The target is probable plastid-lipid-associated protein 11 (PAP11), a chloroplast protein from Arabidopsis thaliana. The site considered here spans helices, strands and loops, mixing aromatic and aliphatic side chains with charged ones.

Target sequence: CSIFANPAQRAKRKLLELISEEDRGLRTQKDPKKRDEIVNAIESMTVIGRSSITTDDSLSATWRLLWTTEKEQLFIIEKAGLFGTTAGDVLQVIDVNKRILNNVITFPPDGVFFVRSDIDIASPQRVNFRFNSAVLRGKNWELPLPPFGKGWFENVYMDGEIRVAKDIRGDYLIVDRAPYNWTESFV

The binder is an antibody Fv, starting from: VH: QVQLQESGPGLVKPSQTLSLTCTVSGYTFTSYYIHWVRQAPGQGLEWMGSINPSGGSTSYNQKFKDRLTISKDTSKNQVVLTMTNMDPVDTATYYCARDSGYDWFYYGMDVWGHGTLVTVSS VL: DIVMTQTPLSLPVTPGEPASISCRASQSVSSYLAWYQQKPGQAPRLLIYDASNRATGIPPRFSGSGYGTDFTLTINNIESEDAAYYFCQQYDNWPYTFGEGTKVEIK

The predicted pose of the binder on its target:
Amino acid sequence: CSIFANPAQRAKRKLLELISEEDRGLRTQKDPKKRDEIVNAIESMTVIGRSSITTDDSLSATWRLLWTTEKEQLFIIEKAGLFGTTAGDVLQVIDVNKRILNNVITFPPDGVFFVRSDIDIASPQRVNFRFNSAVLRGKNWELPLPPFGKGWFENVYMDGEIRVAKDIRGDYLIVDRAPYNWTESFV
Amino acid sequence: QVQLQESGPGLVKPSQTLSLTCTVSGYTFTSYYIHWVRQAPGQGLEWMGSINPSGGSTSYNQKFKDRLTISKDTSKNQVVLTMTNMDPVDTATYYCARDSGYDWFYYGMDVWGHGTLVTVSS
Amino acid sequence: DIVMTQTPLSLPVTPGEPASISCRASQSVSSYLAWYQQKPGQAPRLLIYDASNRATGIPPRFSGSGYGTDFTLTINNIESEDAAYYFCQQYDNWPYTFGEGTKVEIK
Repeated sequence: CSIFANPAQRAKRKLLELISEEDRGLRTQKDPKKRDEIVNAIESMTVIGRSSITTDDSLSATWRLLWTTEKEQLFIIEKAGLFGTTAGDVLQVIDVNKRILNNVITFPPDGVFFVRSDIDIASPQRVNFRFNSAVLRGKNWELPLPPFGKGWFENVYMDGEIRVAKDIRGDYLIVDRAPYNWTESFV
Repeated sequence: QVQLQESGPGLVKPSQTLSLTCTVSGYTFTSYYIHWVRQAPGQGLEWMGSINPSGGSTSYNQKFKDRLTISKDTSKNQVVLTMTNMDPVDTATYYCARDSGYDWFYYGMDVWGHGTLVTVSS
Repeated sequence: DIVMTQTPLSLPVTPGEPASISCRASQSVSSYLAWYQQKPGQAPRLLIYDASNRATGIPPRFSGSGYGTDFTLTINNIESEDAAYYFCQQYDNWPYTFGEGTKVEIK
């Protein structure tokens, strides 16, 4: 008997194909038709993920950005030229047991924008967060930034490979599990 | 000075499509989310939806999902509300409002337009 | 939808005295609550966000408190210019929803 992709696997593959050429969302910003296609595919993933627990220990990982609509991240990625380079990996590093989330934007060879946050598990799919500190760091300098704000996001789908989230502002985030662990000490 | 200004028709016939434009000035258009909120005469406020003008990401009140579209034109510093199949119950003052969307946190709608009354009548 | 219930709907006040407006949510909204002031013929004005934080330019006589389902806007030392409608708004879940409003009047 041949193995067939079930409906969930087909929906996941469609989503990943739709976002693969979108430059983590920079191209989507100017293409409302493509955005609508991706959002429709996200809604399919939401149905598949309904009622699952997406805030257990498996949420703890180094997550790597595949696609987002979040304007602050995209602005920073687009303006990487201020560091004489392009943005490297964009990460969310989550540890549920320590209740922390760190957002990291790398700018090879030496730059990083790093935001530390506390998190709180609000429901089976919802995480509250509050920013604690932010740092813009280069080769020989560091600039602390005032990190004010809090919000929530819901992981509407999560498996061993990817996570799909929607936040309080209606922005979307699609990430995969990085093949490495990132810690603040490597910066 | 930060300013939002709604513009569009004041009168729409039933079943027609409404198009309202919110024009912003005094700040960087792509830095702040824009909301649409309406208020029927003598009644309270109803949130309709929002857009992140940087990427065009939208959220809608499910009540309007099948007939409401919020879009943007970055070159004109504009957000456009389009709502199909208008009905007399949709008669209201329509506001656009900016929230403080610089980081991940919603800080309320801190700057509002003056509103535009839309009457739906034959 | 989360229903926001305000009490009272009408609140006569005396200048110089404190006044309080209550807002109750039909389910917990944590601290995701804002307060707005609206004078006749004008757009709403943000007073309070995150249940207790004053928006920029809002005088300290306005304060907010509460968590979960029960929230209070307090106006200390009422001034005549405070006569307006006041609305709470939750932003914990979509759709964002507003209370019915409280009319504050100088008696």

Numbering is sequential along each chain. Binder residues are labelled heavy or light, and unlabelled residues belong to PAP11. All structures and outcomes here are computed predictions, not experimental findings.

## Candidate 1

The heavy chain takes three mutations: S to D at position 54 in CDR-H2, and D to G at 103 and W to L at 104 in CDR-H3. The starting design has no reliable placement on PAP11, so its residues have no contacts to report. The candidate fares just as poorly in the prediction. Its placement is also uncertain, and the start is retained.

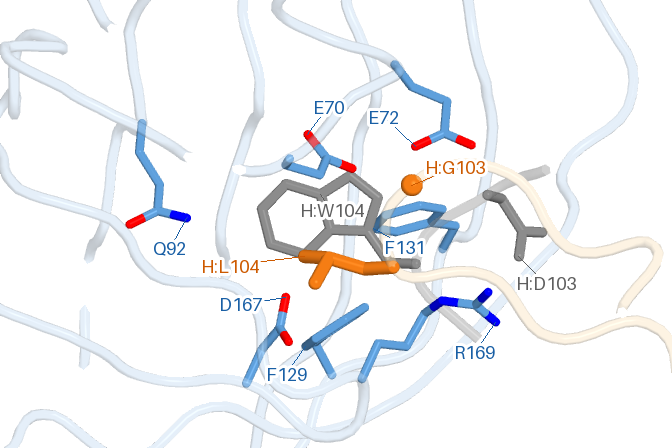
Heavy D to G at 103 and W to L at 104, with old side chains gray, new ones orange and target residues, including E70, E72 and F129, blue. In every panel, a dashed line is a polar contact in that particular model; the text follows the consensus of the predictions, so the two can differ.

## Candidate 2

Heavy S to D at position 54 is combined with heavy G to W at 56 and light Y to I at 32 in CDR-L1. By the score, nothing changes. No dependable interface appears, and the mutations are dropped.

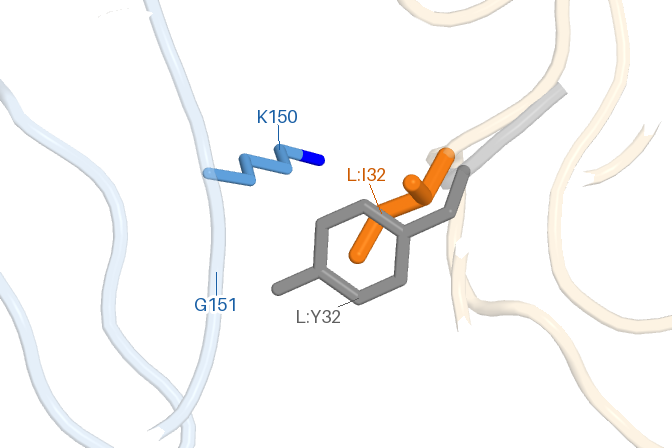
Light Y to I at 32 near K150 and G151, with the old binder laid onto the new pose.

## Candidate 3

Both mutations fall in heavy CDR-H3: Y to W at position 102 and W to L at 104. The candidate comes out level with the start, still without a trustworthy pose, and is set aside.

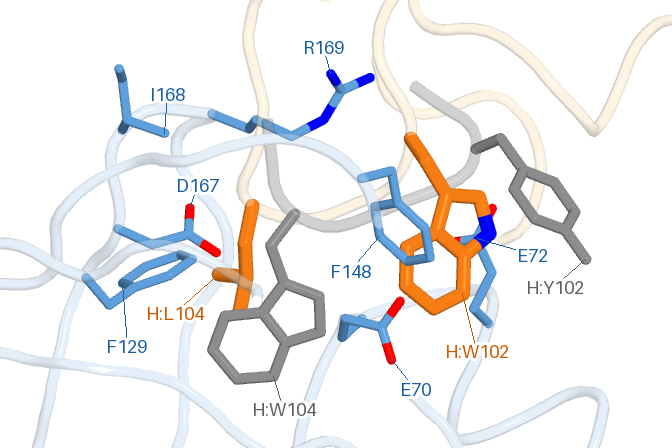
Heavy Y to W at 102 and W to L at 104, with E72, F129, F148 and R169.

## Candidate 4

Heavy W to L at position 104 is now paired with heavy Y to W at 107, in the same loop. The pair is predicted to make no difference. The binding position remains unresolved, so the start stands.

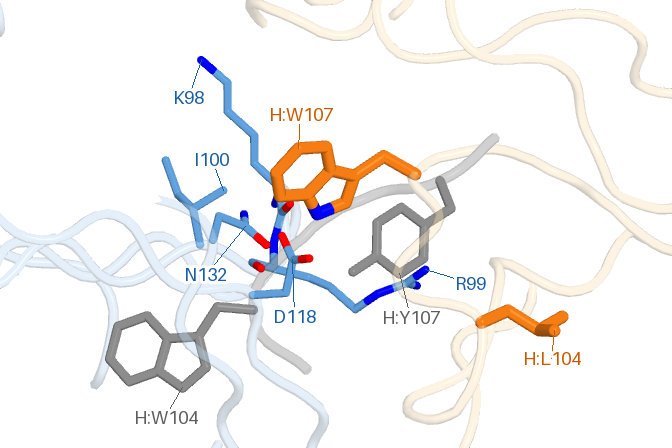
Heavy W to L at 104 and Y to W at 107 near K98, R99 and I100, with the old binder overlaid on the new pose.

## Candidate 5

Heavy D to K at position 103 reverses a charge, alongside heavy W to L at 104. This candidate is expected to bind no better than the start. It cannot be placed reliably either and is not kept.

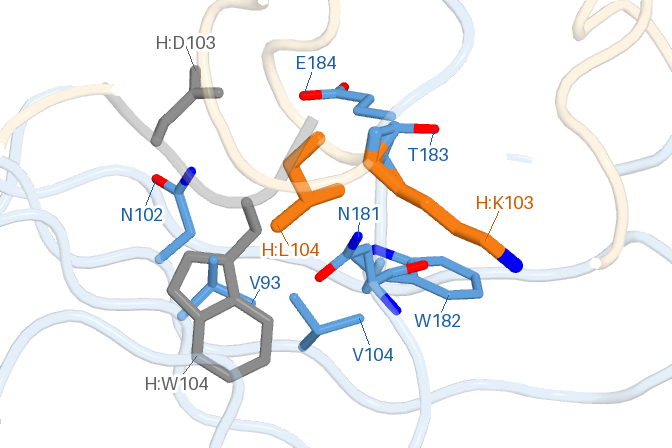
Heavy D to K at 103 and W to L at 104 near V93, W182 and E184, with the old binder superposed on the new pose.

## Candidate 6

The starting heavy chain receives S to Y at position 57 in CDR-H2, D to W at 103 and W to L at 104. The candidate comes out far ahead in the prediction and becomes the best design so far.

A defined interface appears. Heavy Y57 lies against R35, V39, W67 and T69. Heavy W103 nestles among E70, E72, Q73, I76, F113 and F148, with backbone hydrogen bonds to E72 and R169, while heavy L104 meets F129 and D167. The new rings plausibly anchor two separate patches, and removing an aspartate may ease repulsion from E70 and E72. The leucine has not been enough in earlier combinations, but no mutation can be credited alone.

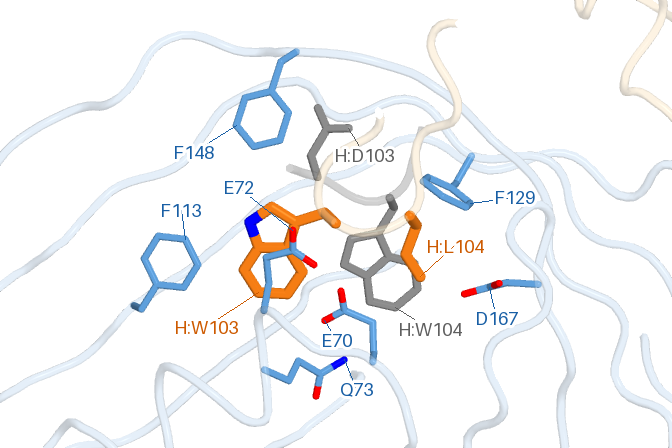
Heavy D to W at 103 and W to L at 104, with E70, E72, F113, F129 and F148.

## Candidate 7

Heavy W to Y at position 103 shrinks the ring that touches E70, E72, Q73, I76, F113 and F148. The mutation is predicted to be probably harmful, and candidate 6 stays.

Tyrosine keeps the polar neighbours and backbone bonds and reaches F131, but gives up I76, F113 and F148. Heavy S54 gains contact with K71, while heavy L104 leaves D167. Reduced hydrophobic burial may be the cost in this version of the loop.

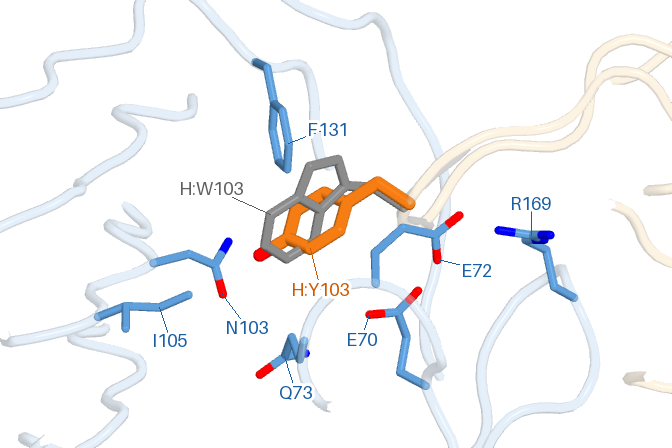
Heavy W to Y at 103, with E70, E72, Q73, F131 and R169.

## Candidate 8

S to D at position 31 is made in the first CDR of both chains, together with heavy Y to S at 102. Beforehand, heavy S31 has a backbone hydrogen bond to K71, light S31 hydrogen-bonds to K150, and heavy Y102 rests on E72 and F148. The predicted result is roughly a tie, leaving candidate 6 in place.

Heavy D31 preserves the backbone bond, light D31 forms a salt bridge with K150, and heavy S102 only grazes E72 and R169. Among other shifts, light Y91 gains a backbone bond to W152, while heavy W103 loses I76 and its bond to R169. Gains and losses may cancel.

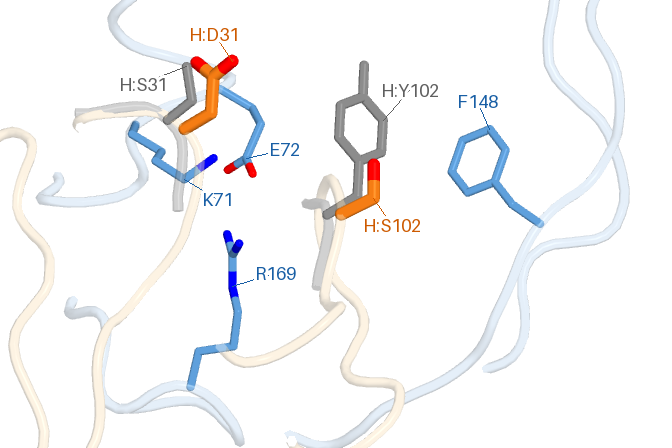
Heavy S to D at 31 and Y to S at 102, with K71, E72, F148 and R169.

## Candidate 9

The heavy mutations are Y to S at position 102, W to Y at 103 and L to F at 104, a stretch whose partners include E72, F113, F129 and F148. The light mutations are S to D at 30 in CDR-L1 and D to N at 92 in CDR-L3. Light S30 has no lasting contact, whereas light D92 has a salt bridge with R126 and backbone bonds to R126 and W152. The candidate is superior by the score, and all five mutations carry forward.

Heavy F104 now covers E70, Q73, F129 and F131, while heavy Y103 holds only E72 and heavy S102 makes little contact. Light N92 hydrogen-bonds to R126 but loses the salt bridge and the W152 bond. Light D30 bonds to N128, despite the nearby negative charge of D120. Heavy Y106 adds packing against I168, as does light Y32 against N128 and K150.

Phenylalanine may take over part of the tryptophan's role, which could explain why heavy Y103 is acceptable here. The individual contributions are not separated.

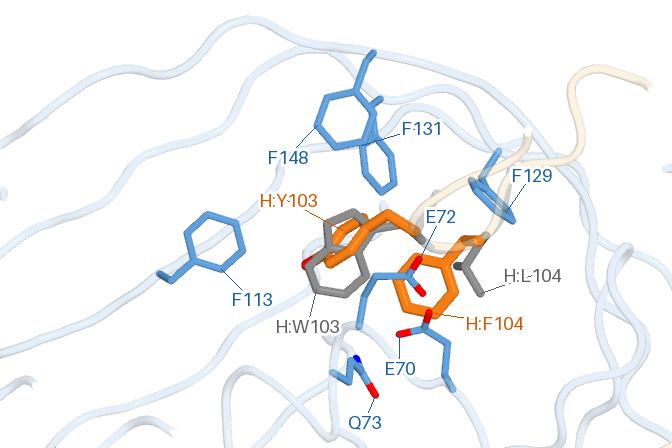
Heavy W to Y at 103 and L to F at 104, with E70, E72, Q73, F129 and F131.

## Candidate 10

Heavy Y to H at position 32 alters a CDR-H1 residue that merely brushes K71. The result is expected to be a weaker binder than candidate 9 and is discarded.

Histidine is just as marginal a contact. Elsewhere, heavy G101 and S102 gain hydrogen bonds, while heavy F104 loses Q73, light Y32 its packing against N128, and light W94 its contact with G170. The tyrosine may support neighbouring loops, but its direct contacts do not explain the result.

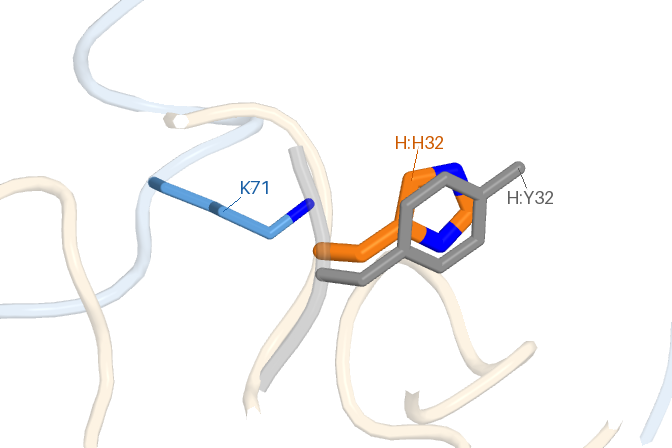
Heavy Y to H at 32, beside K71.

## Candidate 11

Light S to D at position 31 is tried alone, replacing the hydroxyl that bonds to K150. It comes out slightly behind in the prediction, so serine stays.

Aspartate makes a salt bridge with K150, and light W94 loses contact with I168. The charge pair may not repay the cost of desolvating a carboxylate, particularly beside light D30.

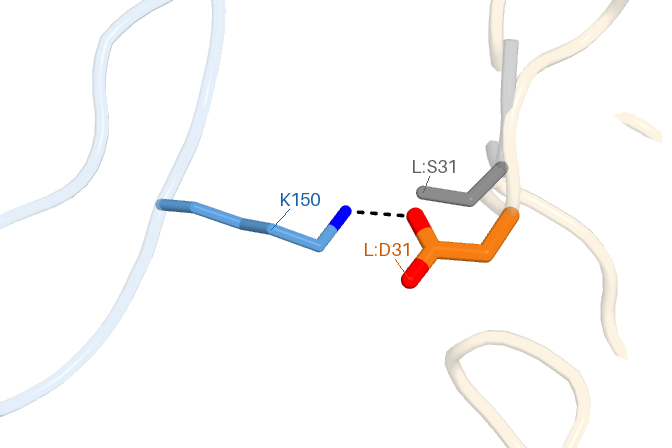
Light S to D at 31, beside K150.

## Candidate 12

Heavy CDR-H3 takes Y to W at position 103, F to I at 104 and Y to M at 106. The outgoing residues touch, respectively, E72; E70, Q73, F129 and F131; and I168. This combination is inferior by the score, and candidate 9 remains the best design so far.

Heavy W103 contacts E72, V115 and F131 without the backbone bond. Heavy I104 only skims F148 and G149, and heavy M106 scarcely reaches K150. Heavy H35 and D99 gain polar links to R169, but heavy S31 and Y33 lose K71. The aliphatic replacements probably cover this surface less well than rings, though the blame cannot be assigned to one mutation.

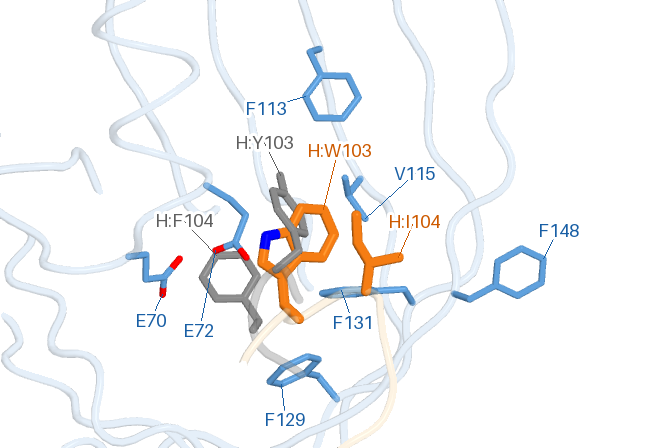
Heavy Y to W at 103 and F to I at 104, with E72, V115, F129, F131 and F148.

## Candidate 13

Heavy F to L at position 104 accompanies S to D at 31 in both chains. The phenylalanine sits against E70, Q73, F129 and F131, while the heavy and light serines bond to K71 and K150, respectively. The set is predicted to be about harmless, with no clear gain, and is not adopted.

Heavy D31 retains the backbone bond and light D31 pairs with K150. Heavy L104 contacts F129 and D167, while heavy Y103 picks up E70 and Q73, perhaps compensating for the missing ring.

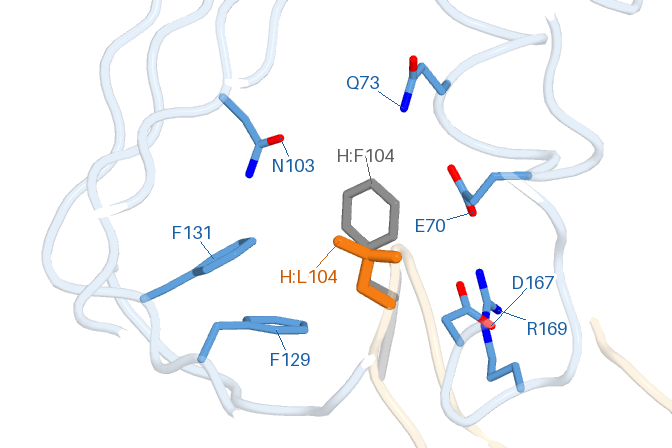
Heavy F to L at 104, with E70, Q73, F129, F131 and D167.

## Candidate 14

Light Y to W at position 32 enlarges a ring that lies against N128, K150, G151, W152 and I168. The tyrosine also hydrogen-bonds to N128 and the G151 backbone. The mutation is predicted to be slightly helpful relative to candidate 9 and is kept.

Tryptophan retains the packing partners without either hydrogen bond. Heavy Y107 loses G149, and light W94 loses W152 and I168. The broader ring may fill the patch better, although the contacts alone do not account for the gain.

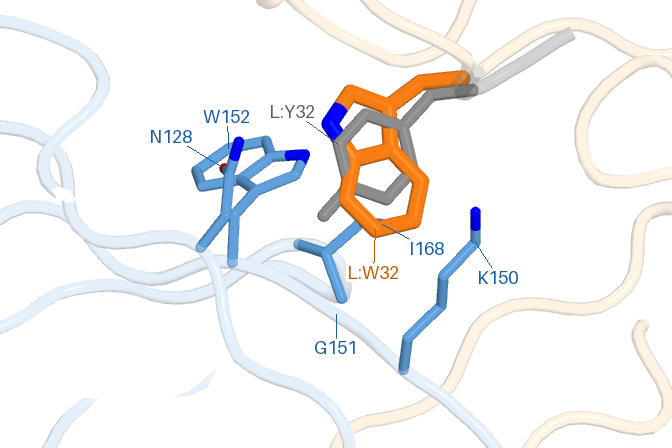
Light Y to W at 32, with N128, K150, G151, W152 and I168.

## What the predictions favor

Candidate 14 is the best design overall and is expected to be a far stronger binder than the start. It carries heavy Y57, S102, Y103 and F104 with light D30, W32 and N92.

Final sequence: VH: QVQLQESGPGLVKPSQTLSLTCTVSGYTFTSYYIHWVRQAPGQGLEWMGSINPSGGYTSYNQKFKDRLTISKDTSKNQVVLTMTNMDPVDTATYYCARDSGSYFFYYGMDVWGHGTLVTVSS VL: DIVMTQTPLSLPVTPGEPASISCRASQSVDSWLAWYQQKPGQAPRLLIYDASNRATGIPPRFSGSGYGTDFTLTINNIESEDAAYYFCQQYNNWPYTFGEGTKVEIK

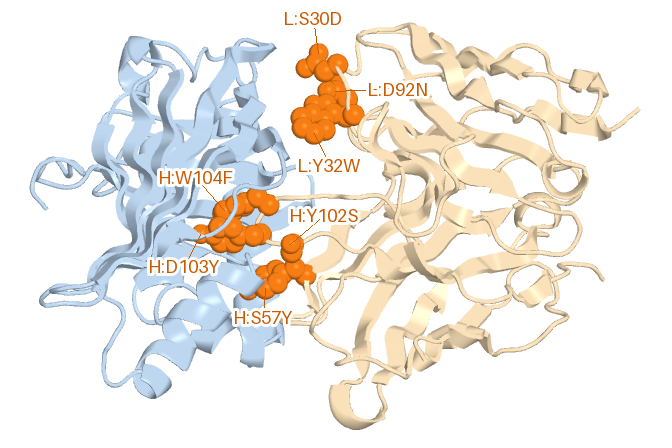
The final complex, with PAP11 pale blue, the binder pale orange and side chains that differ from the start as orange spheres.

The predictions favor aromatic side chains on three patches. Heavy Y57 covers R35, V39, W67 and T69. Heavy Y103, F104 and F105 span E70, E72, Q73, F129, F131 and F148, with heavy Y106 on I168. Light position 32 lies across K150 to W152, where tryptophan has a small edge over tyrosine.

Polar contacts surround these patches in the model: heavy Y33 and N52 bond to D171, heavy K65 pairs with E43, and light D30, S31 and N92 bond to N128, K150 and R126, respectively.

Heavy positions 103 and 104 are best chosen together. The predictions support tryptophan with leucine or tyrosine with phenylalanine, and tolerate tyrosine with leucine in one setting. They argue against histidine at heavy 32 and against the combination of heavy W103, I104 and M106. They also favor keeping serine at light 31, where a salt bridge to K150 brings no predicted benefit.